# Tuning an antibody Fv against a putative transcriptional regulator

The surface this antibody covers is mostly helix, with adjoining loops and a little strand. It belongs to a putative transcriptional regulator from Alphaproteobacteria. Every structure and binding effect described here is computed, and none is measured.

The target sequence: MPGLELDLETFEQKATEVADILRALANERRLMILCKLVEWGEANVTSLVEAVGLSQSALSQHLAKMRDEGIVTTRRESQTIWYRIADPRIEQLFGLLYELYCKQAKTDKSA

The starting Fv: VH: EVQLVQSGAEVKKPGASVKVSCKASGYTSTDDIVHWVRQAPGQGLEWIGGIIPVFGRTVYRRKFQGRVTMTADTSTSTVYMELSSLRSEDTAVYYCARQDLLTSDEVWGQGTLVTVSS VL: DVQVTQSPSSLSASVGDRVTITCRSSQSLEYDDTAIQLSWYLHKPGKAPQLLIYEASNRASGVPDRFSGSGSGTDFTLTISSLQPEDFATYYCMQSLKDPHTFGQGTKVEIK

Computed backbone of the complex, before any changes:
Amino acid sequence: MPGLELDLETFEQKATEVADILRALANERRLMILCKLVEWGEANVTSLVEAVGLSQSALSQHLAKMRDEGIVTTRRESQTIWYRIADPRIEQLFGLLYELYCKQAKTDKSA
Amino acid sequence: EVQLVQSGAEVKKPGASVKVSCKASGYTSTDDIVHWVRQAPGQGLEWIGGIIPVFGRTVYRRKFQGRVTMTADTSTSTVYMELSSLRSEDTAVYYCARQDLLTSDEVWGQGTLVTVSS
Amino acid sequence: DVQVTQSPSSLSASVGDRVTITCRSSQSLEYDDTAIQLSWYLHKPGKAPQLLIYEASNRASGVPDRFSGSGSGTDFTLTISSLQPEDFATYYCMQSLKDPHTFGQGTKVEIK
């Protein structure tokens, strides 16, 4: 029974980690931002403001918080800051979600 | 700890321009937004616009579009607001406010009185 | 533009009174389960405005416990549980969900 107890503790820790990720993603504005980041690879604030329907300050607050949480990362190019998904696991997860839900409207149009 | 120091009071004639500076001291951050707000005598607070200094991206209230320009010099931690084609109703105290995008902490400058008189 | 309207425009109160100011937005300031983009400010003549409450209910740093914010959707309230001498001022709500940011017309709290 020792292996079962260790496996259960490991399983419970992973389940908690996954639940925390899902809770962090359970936000419509974050989902829209992440969907655009999957679609575009990177985006600056100007492009995202046009896409998500928030004020510049409200969007920038989301981006700053997601960066602090490790969900997105930034790079500076001249006077422009570019955002991208930081965690490869979130990128893969959102890539799947994008294919299932975000991309369908575009695929229908390209028929 | 963070302070915003604005440039001094100005007296202008109608049709002139004014440029107000707002310099941060004690702390600088790349995740800030700076808003400009004014209060005319006997009136409430009125948002003029905002700038994200690292991007130089601005948004202006429509009534000021075409007369206001906001710029930033990140090397000196200073933002500027220039208002042109001044009218007597532009007489007001002009404030800058810097908001930290992570913490939502907010610091206001002391205000700059701009008087527009004939 | 999103409009915010305060009530009352002014009030008279004594030290120790409970004061309630309301703010109504022309559209919901709730946008998903994220922070509500409504703030409350205190403003005295000759001084810069002071942020009291952000995200509808969070007290800004250094703001006394007697100040509280509540509300959701379109209806918001600032409460001062026991008015102090330094609290006689004009109070403003402001929405920042959409550009342009918009302030309420202000509520002047005067000594009775």
């Amino acid at each position: 029974m020792p292996g079962l107890e260790l496996d259960l503790e490991t399983f419970e820790q992973k389940a908690t980690e996954v639940a925390d990720i899902l809770r962090a993603l359970a936000n419509e504005r974050r989902l829209m931002i992440l969907c655009k980041l999957v679609e575009w690879g990177e985006a600056n604030v100007t492009s995202l403001v046009e896409a998500v329907g928030l004020s510049q300050s409200a969007l920038s607050q989301h981006l700053a918080k997601m960066r602090d949480e490790g969900i997105v990362t930034t790079r500076r190019e001249s006077q422009t800051i570019w955002y991208r998904i930081a965690d490869p696991r979130i990128e893969q997860l959102f890539g799947l979600l994008y294919e299932l839900y975000c991309k369908q409207a575009k695929t229908d149009k390209s028929a | 700890e963070v302070q915003l120091v604005q440039s001094g009071a100005e007296v202008k004639k109608p049709g002139a321009s004014v440029k107000v500076s707002c310099k941060a001291s004690g702390y600088t951050s790349t995740d800030d937004i700076v808003h400009w707000v004014r209060q005319a005598p006997g009136q409430g607070l009125e948002w003029i616009g905002g700038i994200i200094p690292v991007f130089g991206r601005t948004v202006y209230r429509r009534k000021f579009q075409g007369r206001v320009t906001m710029t930033a010099d990140t090397s000196t931690s200073t933002v500027y607001m220039e208002l042109s084609s001044l009218r007597s109703e532009d007489t007001a105290v002009y404030y800058c406010a810097r908001q930290d995008l992570l913490t939502s902490d907010e610091v206001w400058g002391q205000g700059t009185l701009v008087t527009v008189s004939s | 533009d999103v409009q915010v309207t305060q009530s009352p425009s002014s009030l008279s109160a004594s030290v120790g009174d409970r004061v309630t100011i309301t703010c109504r937005s022309s559209q919901s300031l709730e946008y998903d389960d994220t922070a509500i983009q409504l703030s409350w400010y205190l403003h005295k003549p000759g001084k810069a405005p002071q942020l009291l409450i952000y995200e509808a209910s969070n007290r800004a740093s250094g703001v006394p416990d007697r100040f509280s914010g509540s509300g959701s959707g379109t209806d918001f309230t600032l409460t001062i549980s026991s008015l102090q001498p330094e609290d006689f001022a004009t109070y403003y709500c402001m929405q920042s969900l959409k550009d342009p940011h918009t302030f309420g017309q202000g509520t002047k709290v005067e000594i009775k």

Numbering runs sequentially along each chain, without an antibody numbering scheme, and binder residues are marked VH or VL. Each mutant is compared with the template, the best design so far.

## VL D99P

What happens when proline replaces VL Asp99 in CDR-L3? The starting design has no reliable placement on the target, so the aspartate's partners are unknown.

The calculation disfavors the change. The mutant cannot be placed reliably either, leaving no contacts to explain the result.

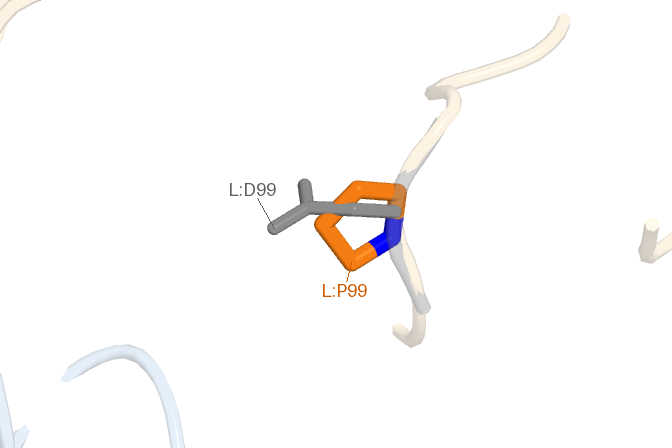
VL D99P, with the old binder laid onto the new pose, the old side chain gray and the new one orange; target residues, blue in other close-ups, are too distant to be drawn. Dashes in these pictures mark polar contacts in a single prediction; the text counts only contacts that most of the models share.

## VH D31S

Can serine stand in for VH Asp31 in CDR-H1, whose contacts are equally uncertain?

The predicted effect is negative, and the starting design remains the template. The lost charge may matter, but neither design has a trustworthy pose to show how.

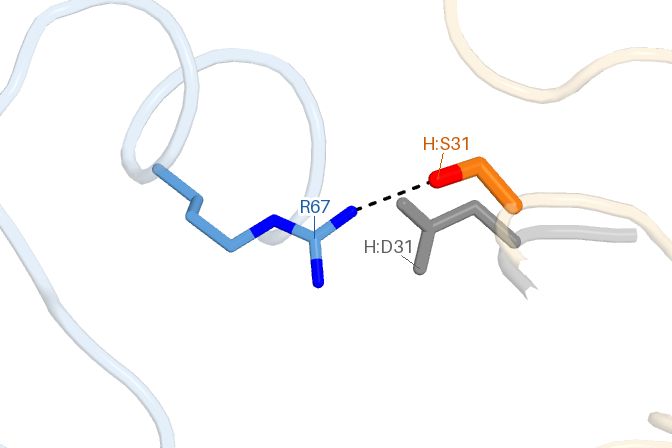
VH D31S beside target Arg67.

## VL Q37Y

How does tyrosine fare in place of VL Gln37, a CDR-L1 residue with no assignable partners?

It is predicted to stabilize the complex, and this mutant becomes the template. The Fv now has a credible pose, with the ring against target Ala58 and a hydrogen bond to target His62. A rigid side chain offering both packing and a polar tip probably helps anchor the loop on this helix.

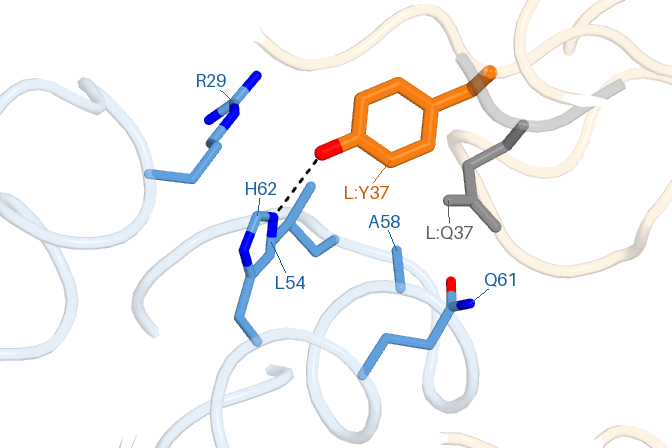
VL Q37Y with target Arg29, Leu54, Ala58, Gln61 and His62.

## VL A35D

VL Ala35, also in CDR-L1, makes no consistent contact with the target. What does aspartate do here?

By the model, the mutant is more likely to bind, so the change is carried forward. VL Asp35 hydrogen-bonds to target Asn27 and His62, while VL Lys98 stops packing against target Gly53. The carboxylate seems to engage polar partners that a methyl group cannot.

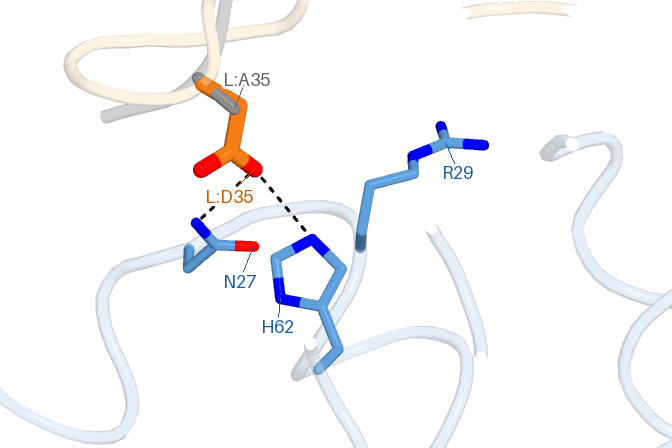
VL A35D with target Asn27, Arg29 and His62.

## VL D99S

In this template, VL Asp99 rests against target Ser55 and hydrogen-bonds to the backbone of target Gln56. Can serine do the same job?

The change is predicted to be severely damaging and is dropped. The mutant no longer has a dependable pose. Serine is shorter and uncharged, so it probably cannot hold the backbone bond, which proline's side chain could not supply either.

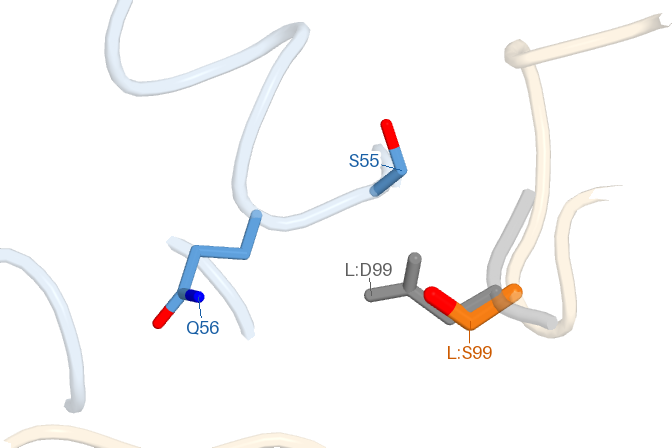
VL D99S laid onto the template's pose, with target Ser55 and Gln56.

## VL Y37F

VL Tyr37 lies against target Ala58 and hydrogen-bonds to target His62. What if it becomes phenylalanine, the same ring without the hydroxyl?

This is predicted to destabilize the complex, so tyrosine stays. The ring still meets target Ala58, but the bond to target His62 is gone. That loss apparently outweighs new salt bridges from VL Asp32 and VL Asp35 to target Arg29.

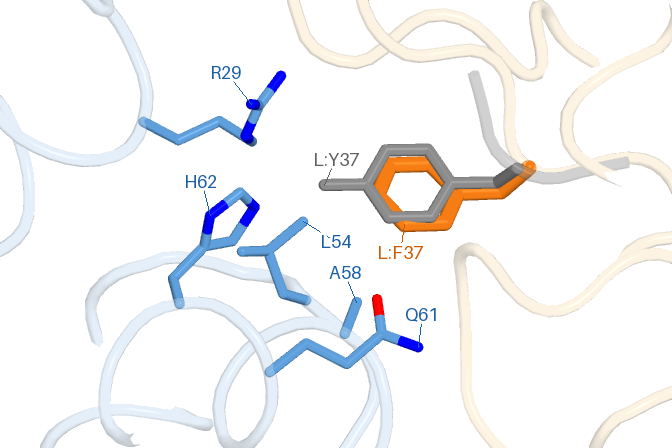
VL Y37F with target Arg29, Leu54, Ala58, Gln61 and His62.

## VL S96N

VL Ser96 in CDR-L3 hydrogen-bonds through its backbone to target Ser55. Does asparagine make a difference?

The predicted effect is neutral, and the template stands. The same bond forms, likely because a main-chain contact depends little on which of these side chains is attached.

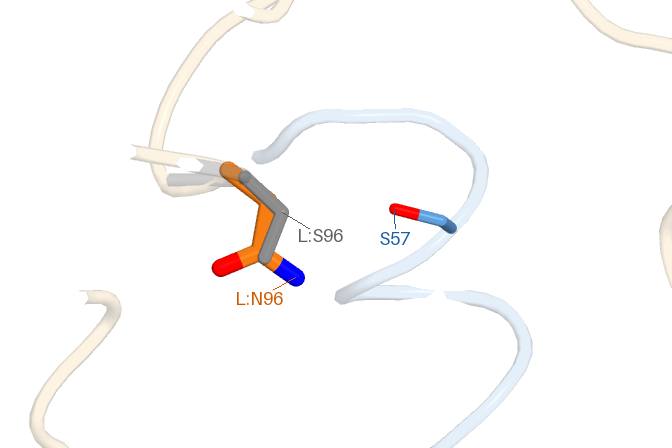
VL S96N near target Ser57.

## VH V59T

VH Val59 in CDR-H2 sits against target Gln56. How does threonine, similar in shape but more polar, compare?

It is predicted to be tolerated, with no gain, so valine remains. Threonine only grazes target Gln56, suggesting that snug packing here contributes little.

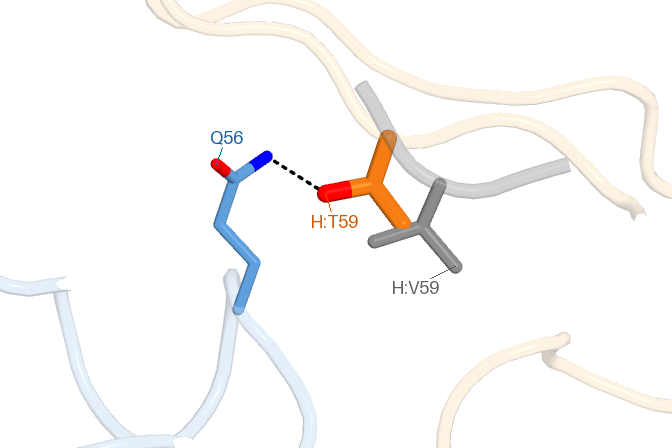
VH V59T beside target Gln56.

## VH F55S

The ring of VH Phe55 in CDR-H2 leans on target Ile81. What follows from shrinking it to serine?

The calculation favors the mutant, which becomes the template. Serine merely brushes target Gln79, but other contacts shift. The backbone of VH Val54 gains a hydrogen bond to target Arg76, and VH Leu102 now meets target Asp68, while VH Arg57 loses its packing with target Thr46. Removing the bulky ring may let the VH loops settle more comfortably.

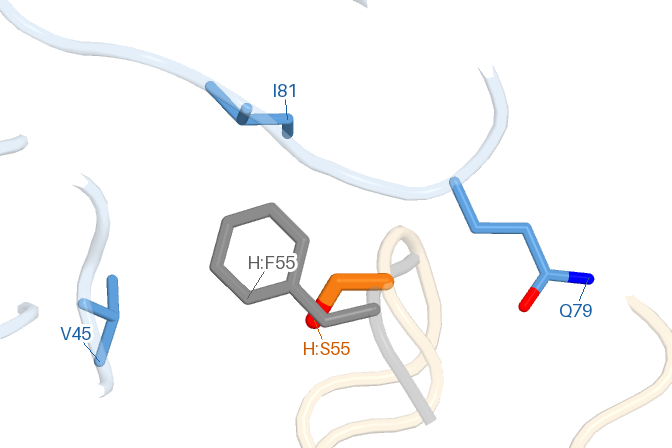
VH F55S with target Val45, Gln79 and Ile81.

## VH R57D

In the same loop, VH Arg57 lies against target Val45 and Gln56 and hydrogen-bonds to target Thr46 and Gln56. What does reversing its charge with aspartate do?

The change is predicted to be advantageous and joins the template. Aspartate only skims those target residues, while VH Ile52 gains packing against target Val45. A shorter side chain may make room for its neighbor, or the negative charge may suit a site bearing several basic residues. The contacts do not settle which.

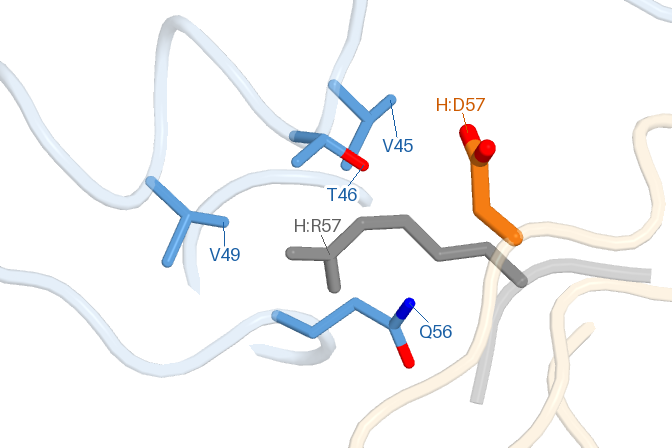
VH R57D with target Val45, Thr46, Val49 and Gln56.

## VL Y37W

Can tryptophan take over from VL Tyr37, which contacts target Ala58 and hydrogen-bonds to target His62?

The model finds the mutant about equally likely to bind, and tyrosine is retained. The larger ring spreads across target Ala58, Gln61 and His62 without the hydrogen bond, and VH Ser104 loses its own bond to target Gln61. Broader packing plausibly offsets the polar losses.

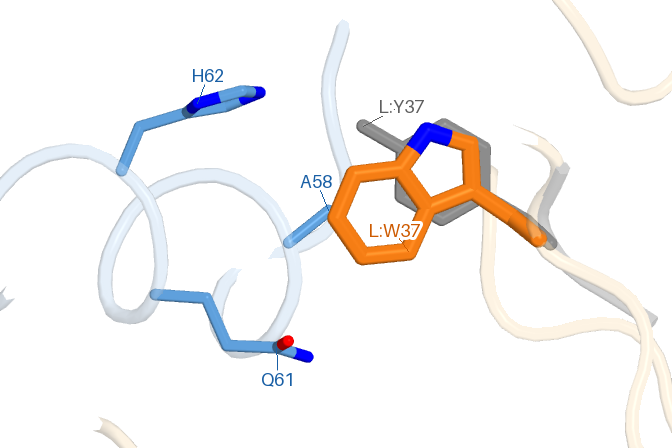
VL Y37W with target Ala58, Gln61 and His62.

## VL H101L

VL His101 in CDR-L3 hydrogen-bonds to target Ser57. What happens with nonpolar leucine instead?

The calculation neither favors nor disfavors it, so histidine stays. Leucine makes only glancing contact with target Ser55 and Ser57. The lost bond may be worth little more than the bonds those groups could make with water.

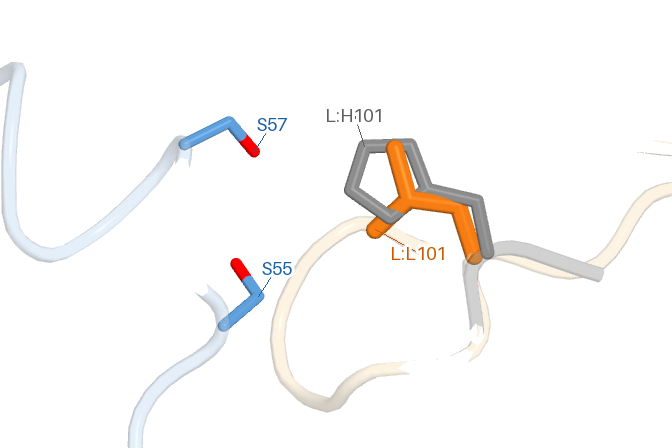
VL H101L with target Ser55 and Ser57.

## VL Y31S

VL Tyr31 in CDR-L1 rests on target Arg29 and Leu54. How does the much smaller serine perform?

Predicted stability is essentially unchanged, and the template keeps tyrosine. Serine still contacts target Arg29, which suggests that reaching target Leu54 is optional.

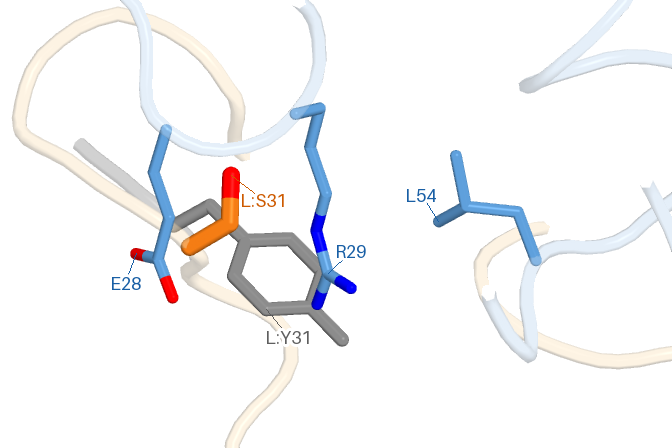
VL Y31S with target Glu28, Arg29 and Leu54.

## VL S96N with VH F55S+R57D in place

VL Ser96 still bonds through its backbone to target Ser55. How does asparagine fare now that CDR-H2 is different?

Once again it is predicted to be tolerated without benefit, and is not adopted. The backbone bond persists, consistent with the side chain playing a minor part.

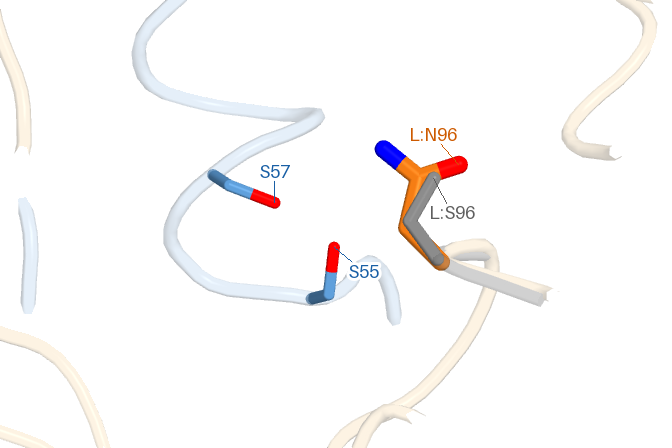
VL S96N with target Ser55 and Ser57.

## VL D32N

VL Asp32 in CDR-L1 makes light contact with target Asn27. Does trading it for uncharged asparagine matter?

The predicted effect is negligible, and aspartate remains. Asparagine just brushes target Asn27 and Glu28, so the position is probably too peripheral for this swap to count.

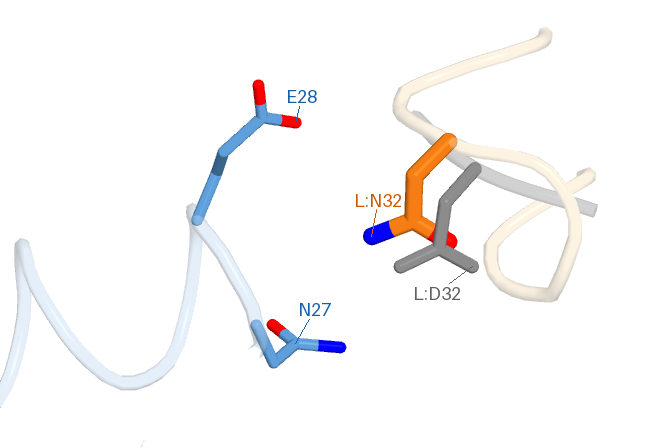
VL D32N with target Asn27 and Glu28.

## VH V54E

The backbone of VH Val54 in CDR-H2 hydrogen-bonds to target Arg76. What does glutamate bring here?

The mutant is no more or less likely to bind, by the model, and valine stays. Glutamate preserves the backbone bond, forms a salt bridge with target Arg67 and lies against target Ile81. The cost of dehydrating and immobilizing a flexible, charged side chain may cancel those gains.

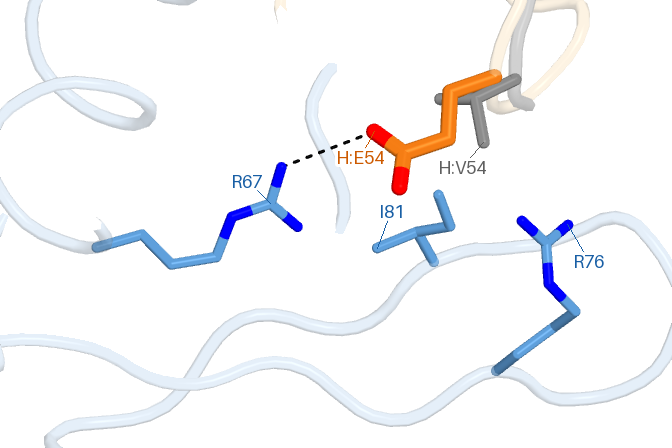
VH V54E with target Arg67, Arg76 and Ile81.

## The resulting design: VH F55S+R57D and VL A35D+Q37Y

The best design in the series carries these four changes, and the calculation strongly favors it over the start.

Its sequence: VH: EVQLVQSGAEVKKPGASVKVSCKASGYTSTDDIVHWVRQAPGQGLEWIGGIIPVSGDTVYRRKFQGRVTMTADTSTSTVYMELSSLRSEDTAVYYCARQDLLTSDEVWGQGTLVTVSS VL: DVQVTQSPSSLSASVGDRVTITCRSSQSLEYDDTDIYLSWYLHKPGKAPQLLIYEASNRASGVPDRFSGSGSGTDFTLTISSLQPEDFATYYCMQSLKDPHTFGQGTKVEIK

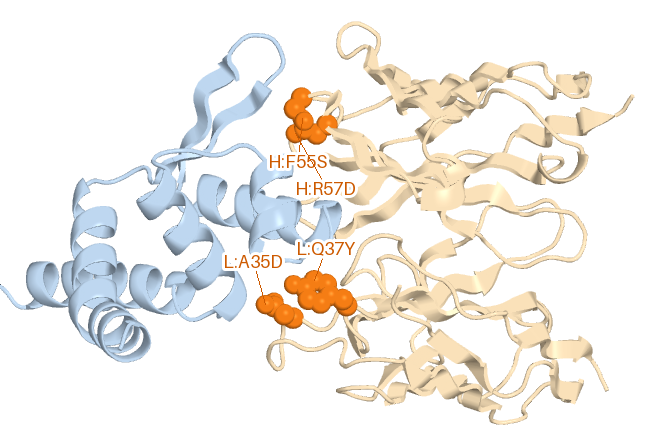
The whole final complex, with the target pale blue, the binder pale orange and the side chains that differ from the start as orange spheres.

## What this target wants from a binder

The predictions favor a polar grip from VL. Position 37 does best with an aromatic side chain that engages both target Ala58 and His62, as tyrosine and tryptophan do. Aspartate is preferred at VL 35, where it bonds to target Asn27, and at VL 99, where it holds the backbone of target Gln56. Nearby, the backbones of VL Ser96 and VL Leu97 bond to target Ser55.

On VH, the model prefers small, polar serine and aspartate at positions 55 and 57. It also prefers aspartate to serine at VH 31, plausibly because of the salt bridge to target Arg67 seen in the final complex. VH Ile33, Ile52, Leu101 and Leu102 pack along the target's helices, although no mutant tests them.

The calculations argue against serine or proline at VL 99, glutamine or phenylalanine at VL 37, and the bulky phenylalanine and arginine at VH 55 and 57. They also caution against judging a side chain by its own contacts alone: an added salt bridge can leave predicted binding unchanged, while a smaller residue can be favored as its neighbors gain contacts.